The target was a tetratricopeptide repeat-containing protein from Virgisporangium aurantiacum.

Target sequence: MYCRVDRLEEAIDHLNQAAALARHTGDRKAEGHALEVLSFVDLMRGNPAVAADHARQAIEIFRHAGLPLGEGITLGRLAMACLKLRRFDDAIRYGNESIAIGTDIGDRMGQAFS

Starting binder sequence: MPSRRDRRRLRELKREKRRLARQIKEKALREYRRRHPGNPYGGVELARILQYLPIIQMAIDAVIKSGDVEEAERLVRRLRRVLE

The two are predicted to dock like this:
């Protein structure tokens, strides 16, 4: 019985459908989030190359849409994929970018609340 | 087989990496405490560091274990940029 494998495959199918629908309707935030979650599921399946491809797509969408929180999360996914691909320089670079975005958001939003 | 000089340098880089990682976490904690409690994004940096700094350290440790001094130095420099 392949319940966990079947659930991951079902999740991937659902996420692909969600990404396609979001793309069709122009909902960039939903498309980016679906691709970000796909990258995480790809990592859980042991497919880091596929995970990196989905992560890169989501990052580009979040950048163009001005959604830095999603961009930062997805850079972290890309860093983990790079680590598993033994691309250690890239893993550190993308991890540092994710941290830098978090710092920038925290500092600028903190100043606004003061 | 790494030379005695290379083994010494790799040990120094491992110590520097651990030192930098400690400083990065300490800075993030200070910045988190400094930020306004009502800021919904005040904890994002700290969360990212806690989640991803171990991955970064694993990458550097793998290169140190491989004996590649030049690459290890480059990666430790990249880690230092988090503080800059």
């Amino acid at each position: 019985m392949y319940c966990r494998v079947d659930r991951l495959e079902e999740a991937i199918d659902h996420l692909n459908q969600a990404a396609a629908l979001a793309r069709h309707t122009g909902d960039r935030k939903a498309e980016g989030h679906a691709l970000e979650v796909l990258s995480f599921v790809d990592l859980m399946r042991g497919n880091p190359a596929v995970a990196a491809d989905h992560a890169r797509q989501a990052i580009e969408i979040f950048r163009h849409a001005g959604l830095p929180l999603g961009e930062g999360i997805t850079l972290g996914r890309l860093a983990m994929a790079c680590l598993k691909l033994r691309r250690f320089d890239d893993a550190i670079r993308y991890g540092n970018e994710s941290i830098a975005i978090g710092t920038d958001i925290g500092d600028r939003m903190g100043q606004a609340f003061s | 087989m790494p030379s005695r000089r290379d083994r010494r340098r790799l040990r120094e880089l491992k110590r520097e990496k651990r030192r930098l990682a400690r400083q990065i976490k300490e800075k993030a904690l200070r910045e988190y405490r400094r930020r306004h409690p009502g800021n919904p994004y005040g904890g994002v940096e700290l969360a990212r560091i806690l989640q991803y700094l171990p991955i970064i350290q694993m990458a550097i440790d793998a290169v140190i274990k491989s004996g590649d001094v030049e690459e290890a130095e480059r990666l430790v420099r990249r880690l230092r940029r988090v503080l800059e």

All structures here were predicted, and every effect reflects a computed assessment of the interface, not a measurement.

The first candidate combined N39M and R78Q. In the binder's loop, Asn39 had hydrogen-bonded to the backbone of target Gly106, while Arg78 in helix 3 formed a salt bridge with target Asp89. The candidate ranked lower than the starting design, which remained the reference. No reliable binding arrangement emerged, perhaps because one or both polar links had helped position the binder.

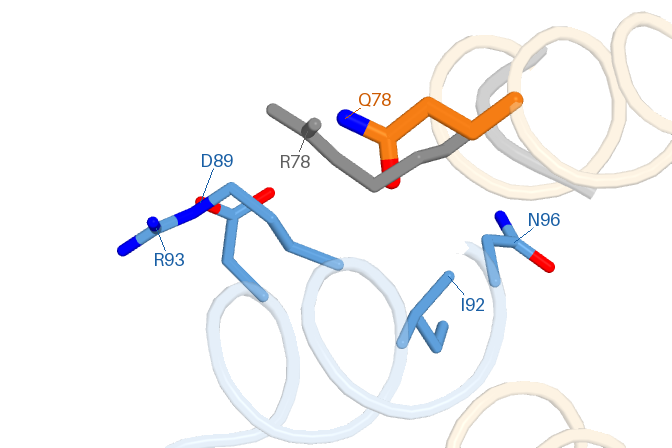
R78Q is shown near target Asp89 and Ile92, with the old side chain gray, the new one orange and target residues blue. Dashes in these pictures mark polar contacts in a single prediction; the text counts only contacts that most of the models share.

R48M replaced a helix 2 arginine that hydrogen-bonded to the backbone of target Leu69 and lay against Gly72, Ser98 and Ile99. This candidate ranked far higher and became the reference. Met48 kept only the contact with target Gly72, so added contacts did not explain the gain. A flexible, uncharged chain probably cost less to bury on this largely nonpolar surface.

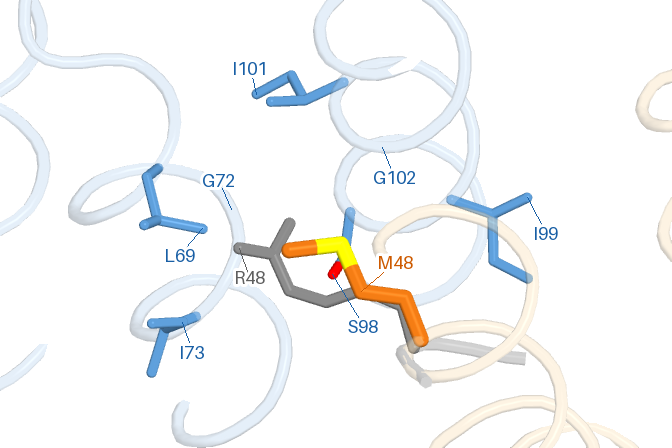
R48M is shown among target Leu69, Gly72, Ser98 and Ile99.

Early in helix 2, Y41P removed a ring resting on target Ile105 and Met109. The result ranked far lower, and the binder could not be placed with confidence. Proline may have both sacrificed that packing and distorted the local backbone.

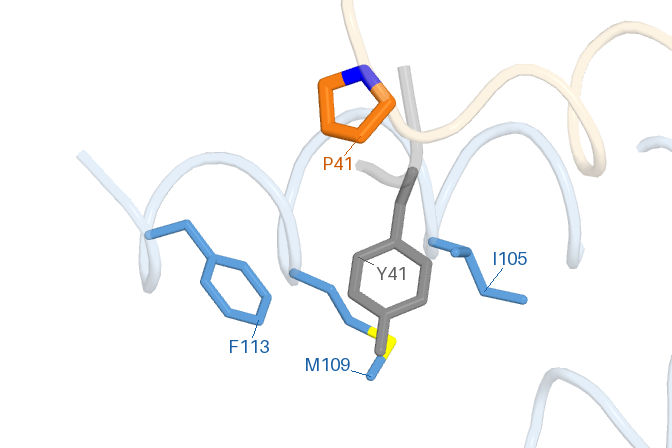
Y41P is laid onto the earlier pose beside target Ile105 and Met109.

I49K and A62M altered helix 2 residues touching target Ile99 and Phe88, respectively. Together they ranked lower. Each new side chain kept its predecessor's partner, leaving the decline unexplained by contacts.

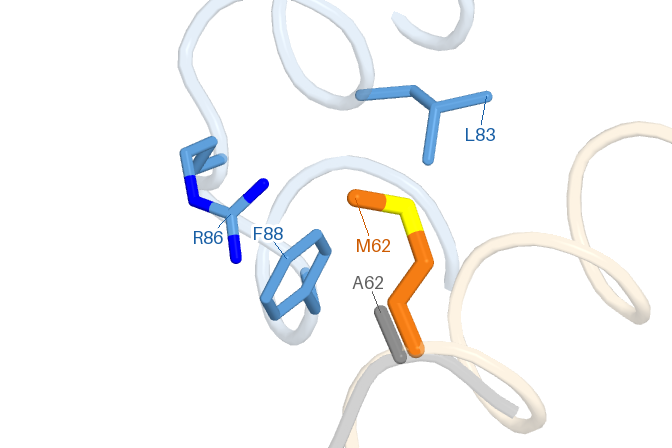
A62M is shown near target Leu83, Arg86 and Phe88.

The next candidate carried H36Y, V44P and Y52L. The loop's His36 had no stable partner, whereas in helix 2 Val44 met target Ile105, and Tyr52 met target Gly76 and Ser98. It ranked much lower and gave no dependable complex. Proline, which lacks the amide hydrogen used in helical bonding, was a plausible but unproven cause.

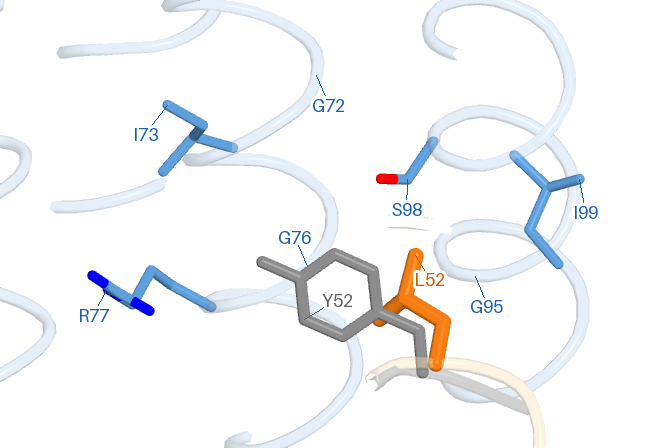
Y52L is shown with target Gly76, Ser98 and Ile99.

N39G, M48L and Y52Q came together. Asn39 had grazed target Gly106 and Gly110, Met48 touched target Gly72, and Tyr52 lay on target Gly76 and Ser98. The combination ranked lower. Gly39 made no lasting contact, Leu48 reached target Gly72 and Ile73, and Gln52 met target Gly95, Ser98 and Ile99. A looser loop or a partly buried amide may have outweighed the new packing.

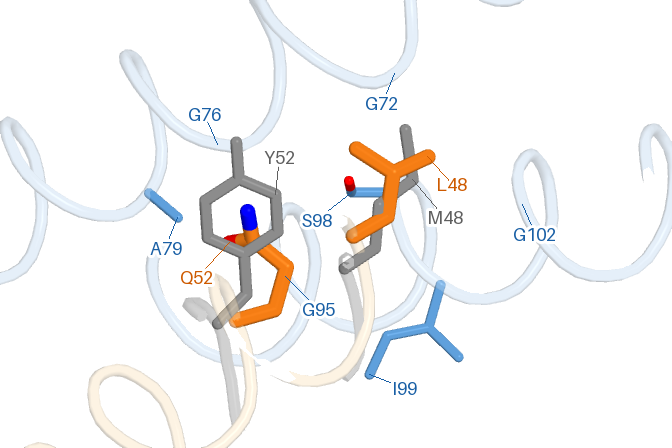
M48L and Y52Q are shown near target Gly72, Gly95, Ser98 and Ile99.

Another candidate joined E45N, A62Y and R74A. Glu45 in helix 2 had hydrogen-bonded to target Thr103, Ala62 touched target Phe88, and Arg74 in helix 3 brushed target Asp89. It ranked far lower, with its placement uncertain. Shortened reach at position 45 or crowding at 62 could have been responsible.

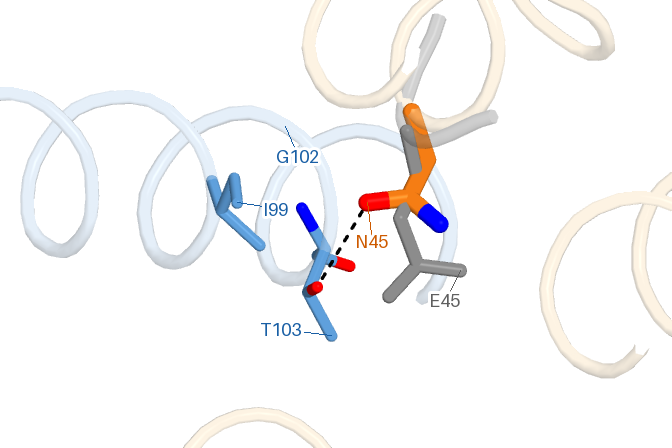
E45N is shown beside target Gly102 and Thr103.

P40S, Y52G and I60K changed the loop proline on target Phe113, the tyrosine on target Gly76 and Ser98, and a helix 2 isoleucine on target Ile92. This set ranked far below the reference and yielded no convincing arrangement. All three edits reduced hydrophobic character, and glycine may also have loosened the helix.

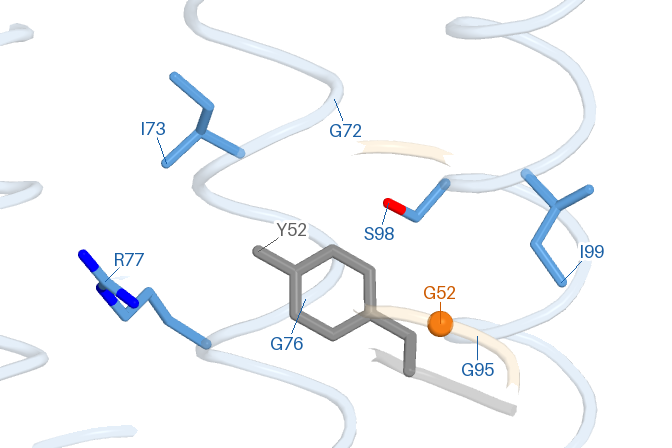
Y52G is shown facing target Gly76 and Ser98.

R15A was paired with Y52L. Arg15 in helix 1 had no regular target partner, while Tyr52 still met target Gly76 and Ser98. Ranking far higher, the pair became the new reference. Ala15 stayed out of contact, and Leu52 settled against target Gly76, Gly95 and Ile99. Glycines leave shallow hollows on a helix, which leucine may have filled better than tyrosine, although neither edit was tested alone. The earlier setback involving Y52L thus probably arose from its companions.

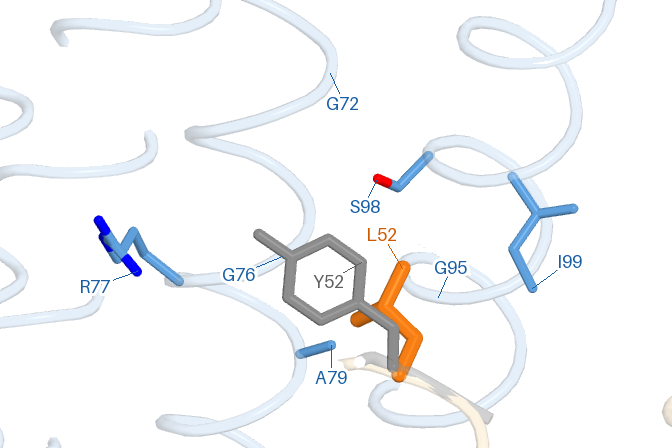
Y52L is shown among target Gly76, Gly95 and Ile99.

R35L, M48Q and A62M followed. Arg35 in helix 1 had formed a salt bridge with target Asp107, Met48 touched target Gly72 and Gly102, and Ala62 met target Phe88. The candidate ranked much lower. Leu35 only skimmed target Gly106, Gln48 hydrogen-bonded to the backbone of target Gly102, and Met62 kept the alanine's partner. The new hydrogen bond apparently did not repay the lost charge pair and nonpolar packing.

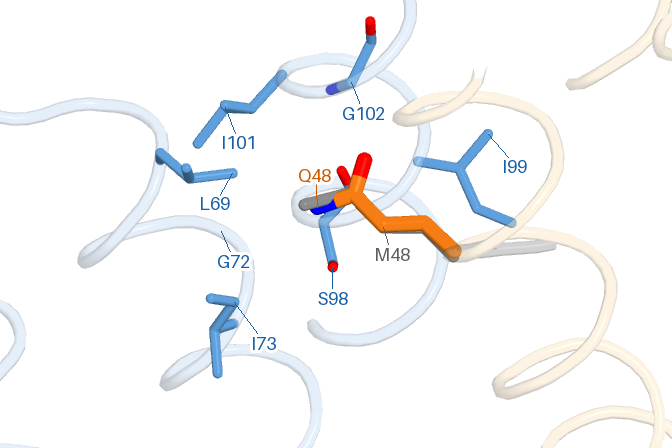
M48Q is shown with target Gly72 and Gly102.

I49K and A62M returned alongside P54Y. Ile49 and Ala62 had touched target Ile99 and Phe88, while Pro54, within helix 2, had no consistent partner. This candidate ranked higher, and all three edits passed into the reference. Lys49 stayed on target Ile99, Tyr54 reached target Met80, and Met62 spread across target Leu83, Arg86 and Phe88. Elsewhere, Met48 gained target Ser98 and Ile99, although binder Arg34 lost its salt bridge to target Asp107. Replacing proline may have regularized the helix while adding packing. However, the reference had changed since the other two edits were first paired, so P54Y could not take sole credit.

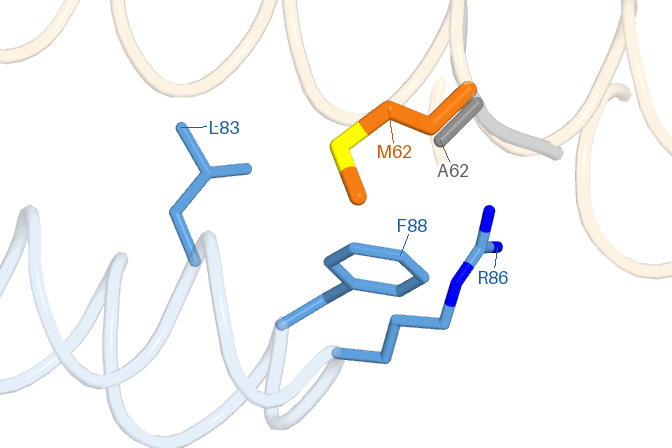
A62M is shown near target Leu83, Arg86 and Phe88, with the old binder laid onto the new pose.

G38L, E45D and I55L altered a loop glycine grazing target Phe113, the glutamate bonded to target Thr103, and a helix 2 isoleucine on target Ala79, Met80 and Leu83. The result ranked far lower. All those partners remained, and Asp45 added a hydrogen bond to the backbone of target Thr103, so the contacts offered no clear explanation.

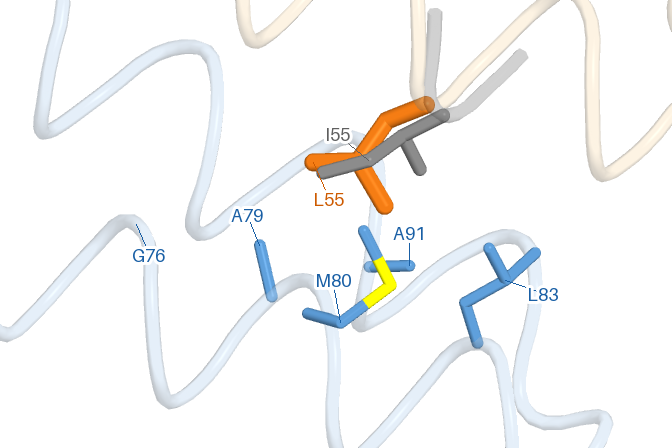
I55L is shown against target Ala79, Met80 and Leu83.

V44I, L52E and L75F were then combined. Val44 had touched target Leu69, Leu52 lay on target Gly95, Asn96 and Ile99, and Leu75 in helix 3 met target Phe88. The design ranked far lower and lacked a trustworthy pose. Burying a carboxylate at position 52 was a likely penalty, though the larger residues may also have crowded the interface.

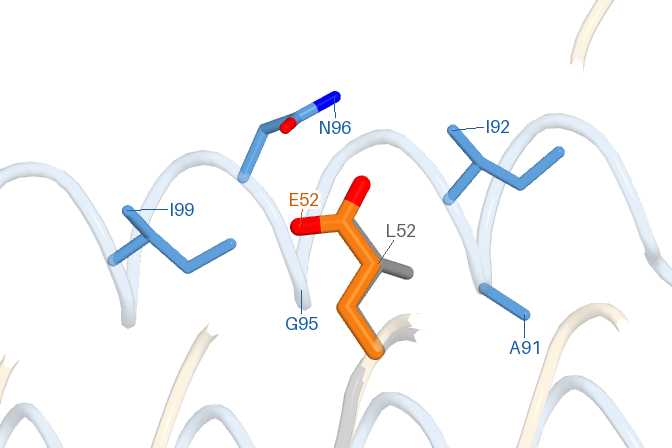
L52E is laid onto the earlier pose near target Gly95, Asn96 and Ile99.

M62R and L75I changed two residues that shared target Phe88, with Met62 also touching target Leu83 and Arg86. The pair ranked much lower, and the binder's position was unresolved. Arg62 might have been repelled by target Arg86, or the branching of Ile75 might have fitted poorly.

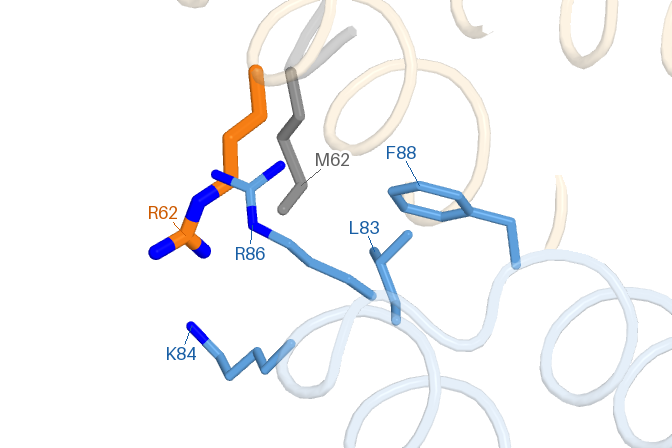
M62R is shown beside target Leu83, Arg86 and Phe88.

M48V alone shortened the side chain spanning target Gly72, Ser98 and Ile99. It ranked far lower. Val48 retained the latter two but lost target Gly72, suggesting that this position needed reach and flexibility as well as nonpolar character.

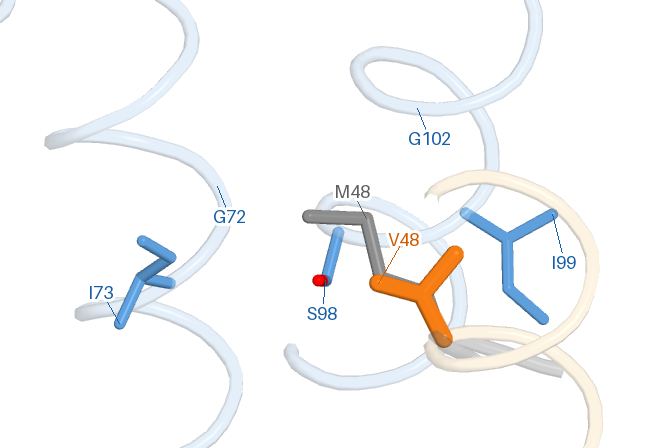
M48V is shown with target Gly72, Ser98 and Ile99.

E45D reappeared with L52M. Glu45 had engaged target Gly102 and Thr103, and Leu52 covered target Gly95, Asn96 and Ile99. This candidate ranked far below the reference. Asp45 hydrogen-bonded to the backbone of target Thr103 instead of its side chain. Met52 met target Gly76, Gly95, Ser98 and Ile99, while binder Met48 lost the latter two. The methionines may have competed for space, or the shorter acid may have shifted the helix.

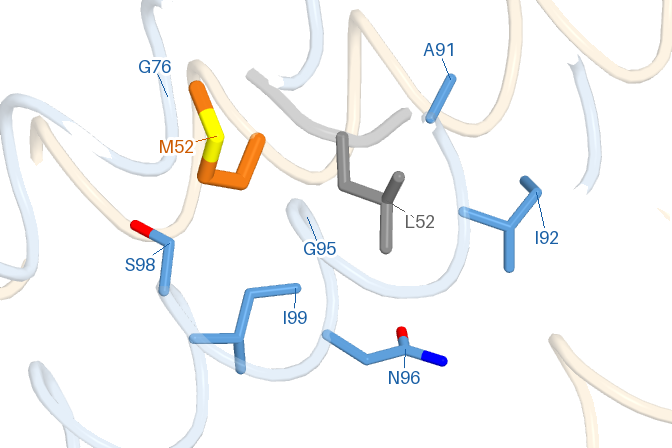
L52M is shown among target Gly76, Gly95, Ser98 and Ile99.

R35Y, I55F and A59R replaced the arginine paired with target Asp107, the isoleucine on target Ala79, Met80 and Leu83, and a helix 2 alanine against target Phe88. The candidate ranked far lower, with no well-defined complex. Losing the salt bridge or forcing bulk into close-packed sites could each have contributed.

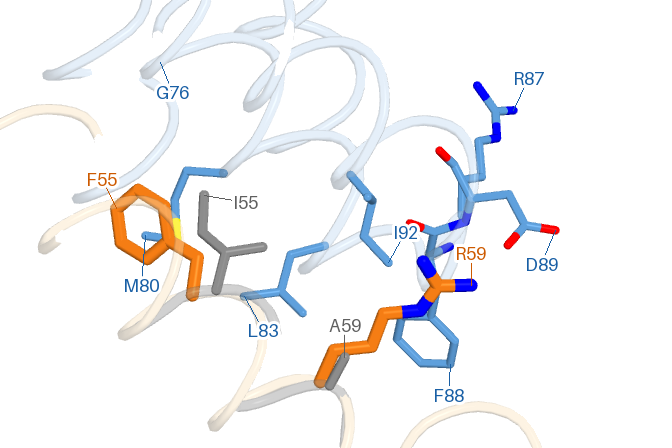
I55F and A59R are laid onto the earlier pose near target Met80, Leu83 and Phe88.

The best design overall carried R15A, R48M, I49K, Y52L, P54Y and A62M. It ranked far higher than the start, and its interface was predicted with confidence.

Final binder sequence: MPSRRDRRRLRELKAEKRRLARQIKEKALREYRRRHPGNPYGGVELAMKLQLLYIIQMAIDMVIKSGDVEEAERLVRRLRRVLE

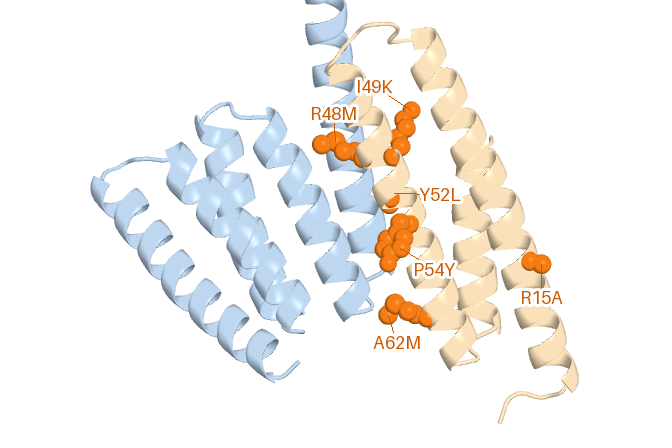
The final complex is shown with the target pale blue, the binder pale orange and side chains that differ from the start as orange spheres.

The predictions favored a largely nonpolar face on binder helix 2. The clearest preference was for long, flexible Met48 over target Gly72, Ser98 and Ile99. Support for Leu52 beside target Gly95, Tyr54 on target Met80 and Met62 on target Leu83 and Phe88 came only from combined edits. Binder Ile55 and the small Ala59 filled out this face, with aromatic Tyr41 on target Ile105 and Met109. Around it, the favored design kept polar links from Arg35 to target Asp107, Glu45 to target Thr103, and Arg74 and Arg78 to target Asp89.

The predictions disfavored arginine or valine at binder position 48 and proline at 41. Less certainly, since these edits never came alone, they argued against proline within helix 2, glycine or polar residues at 52, shorter side chains at 45, and arginine at 59 or 62.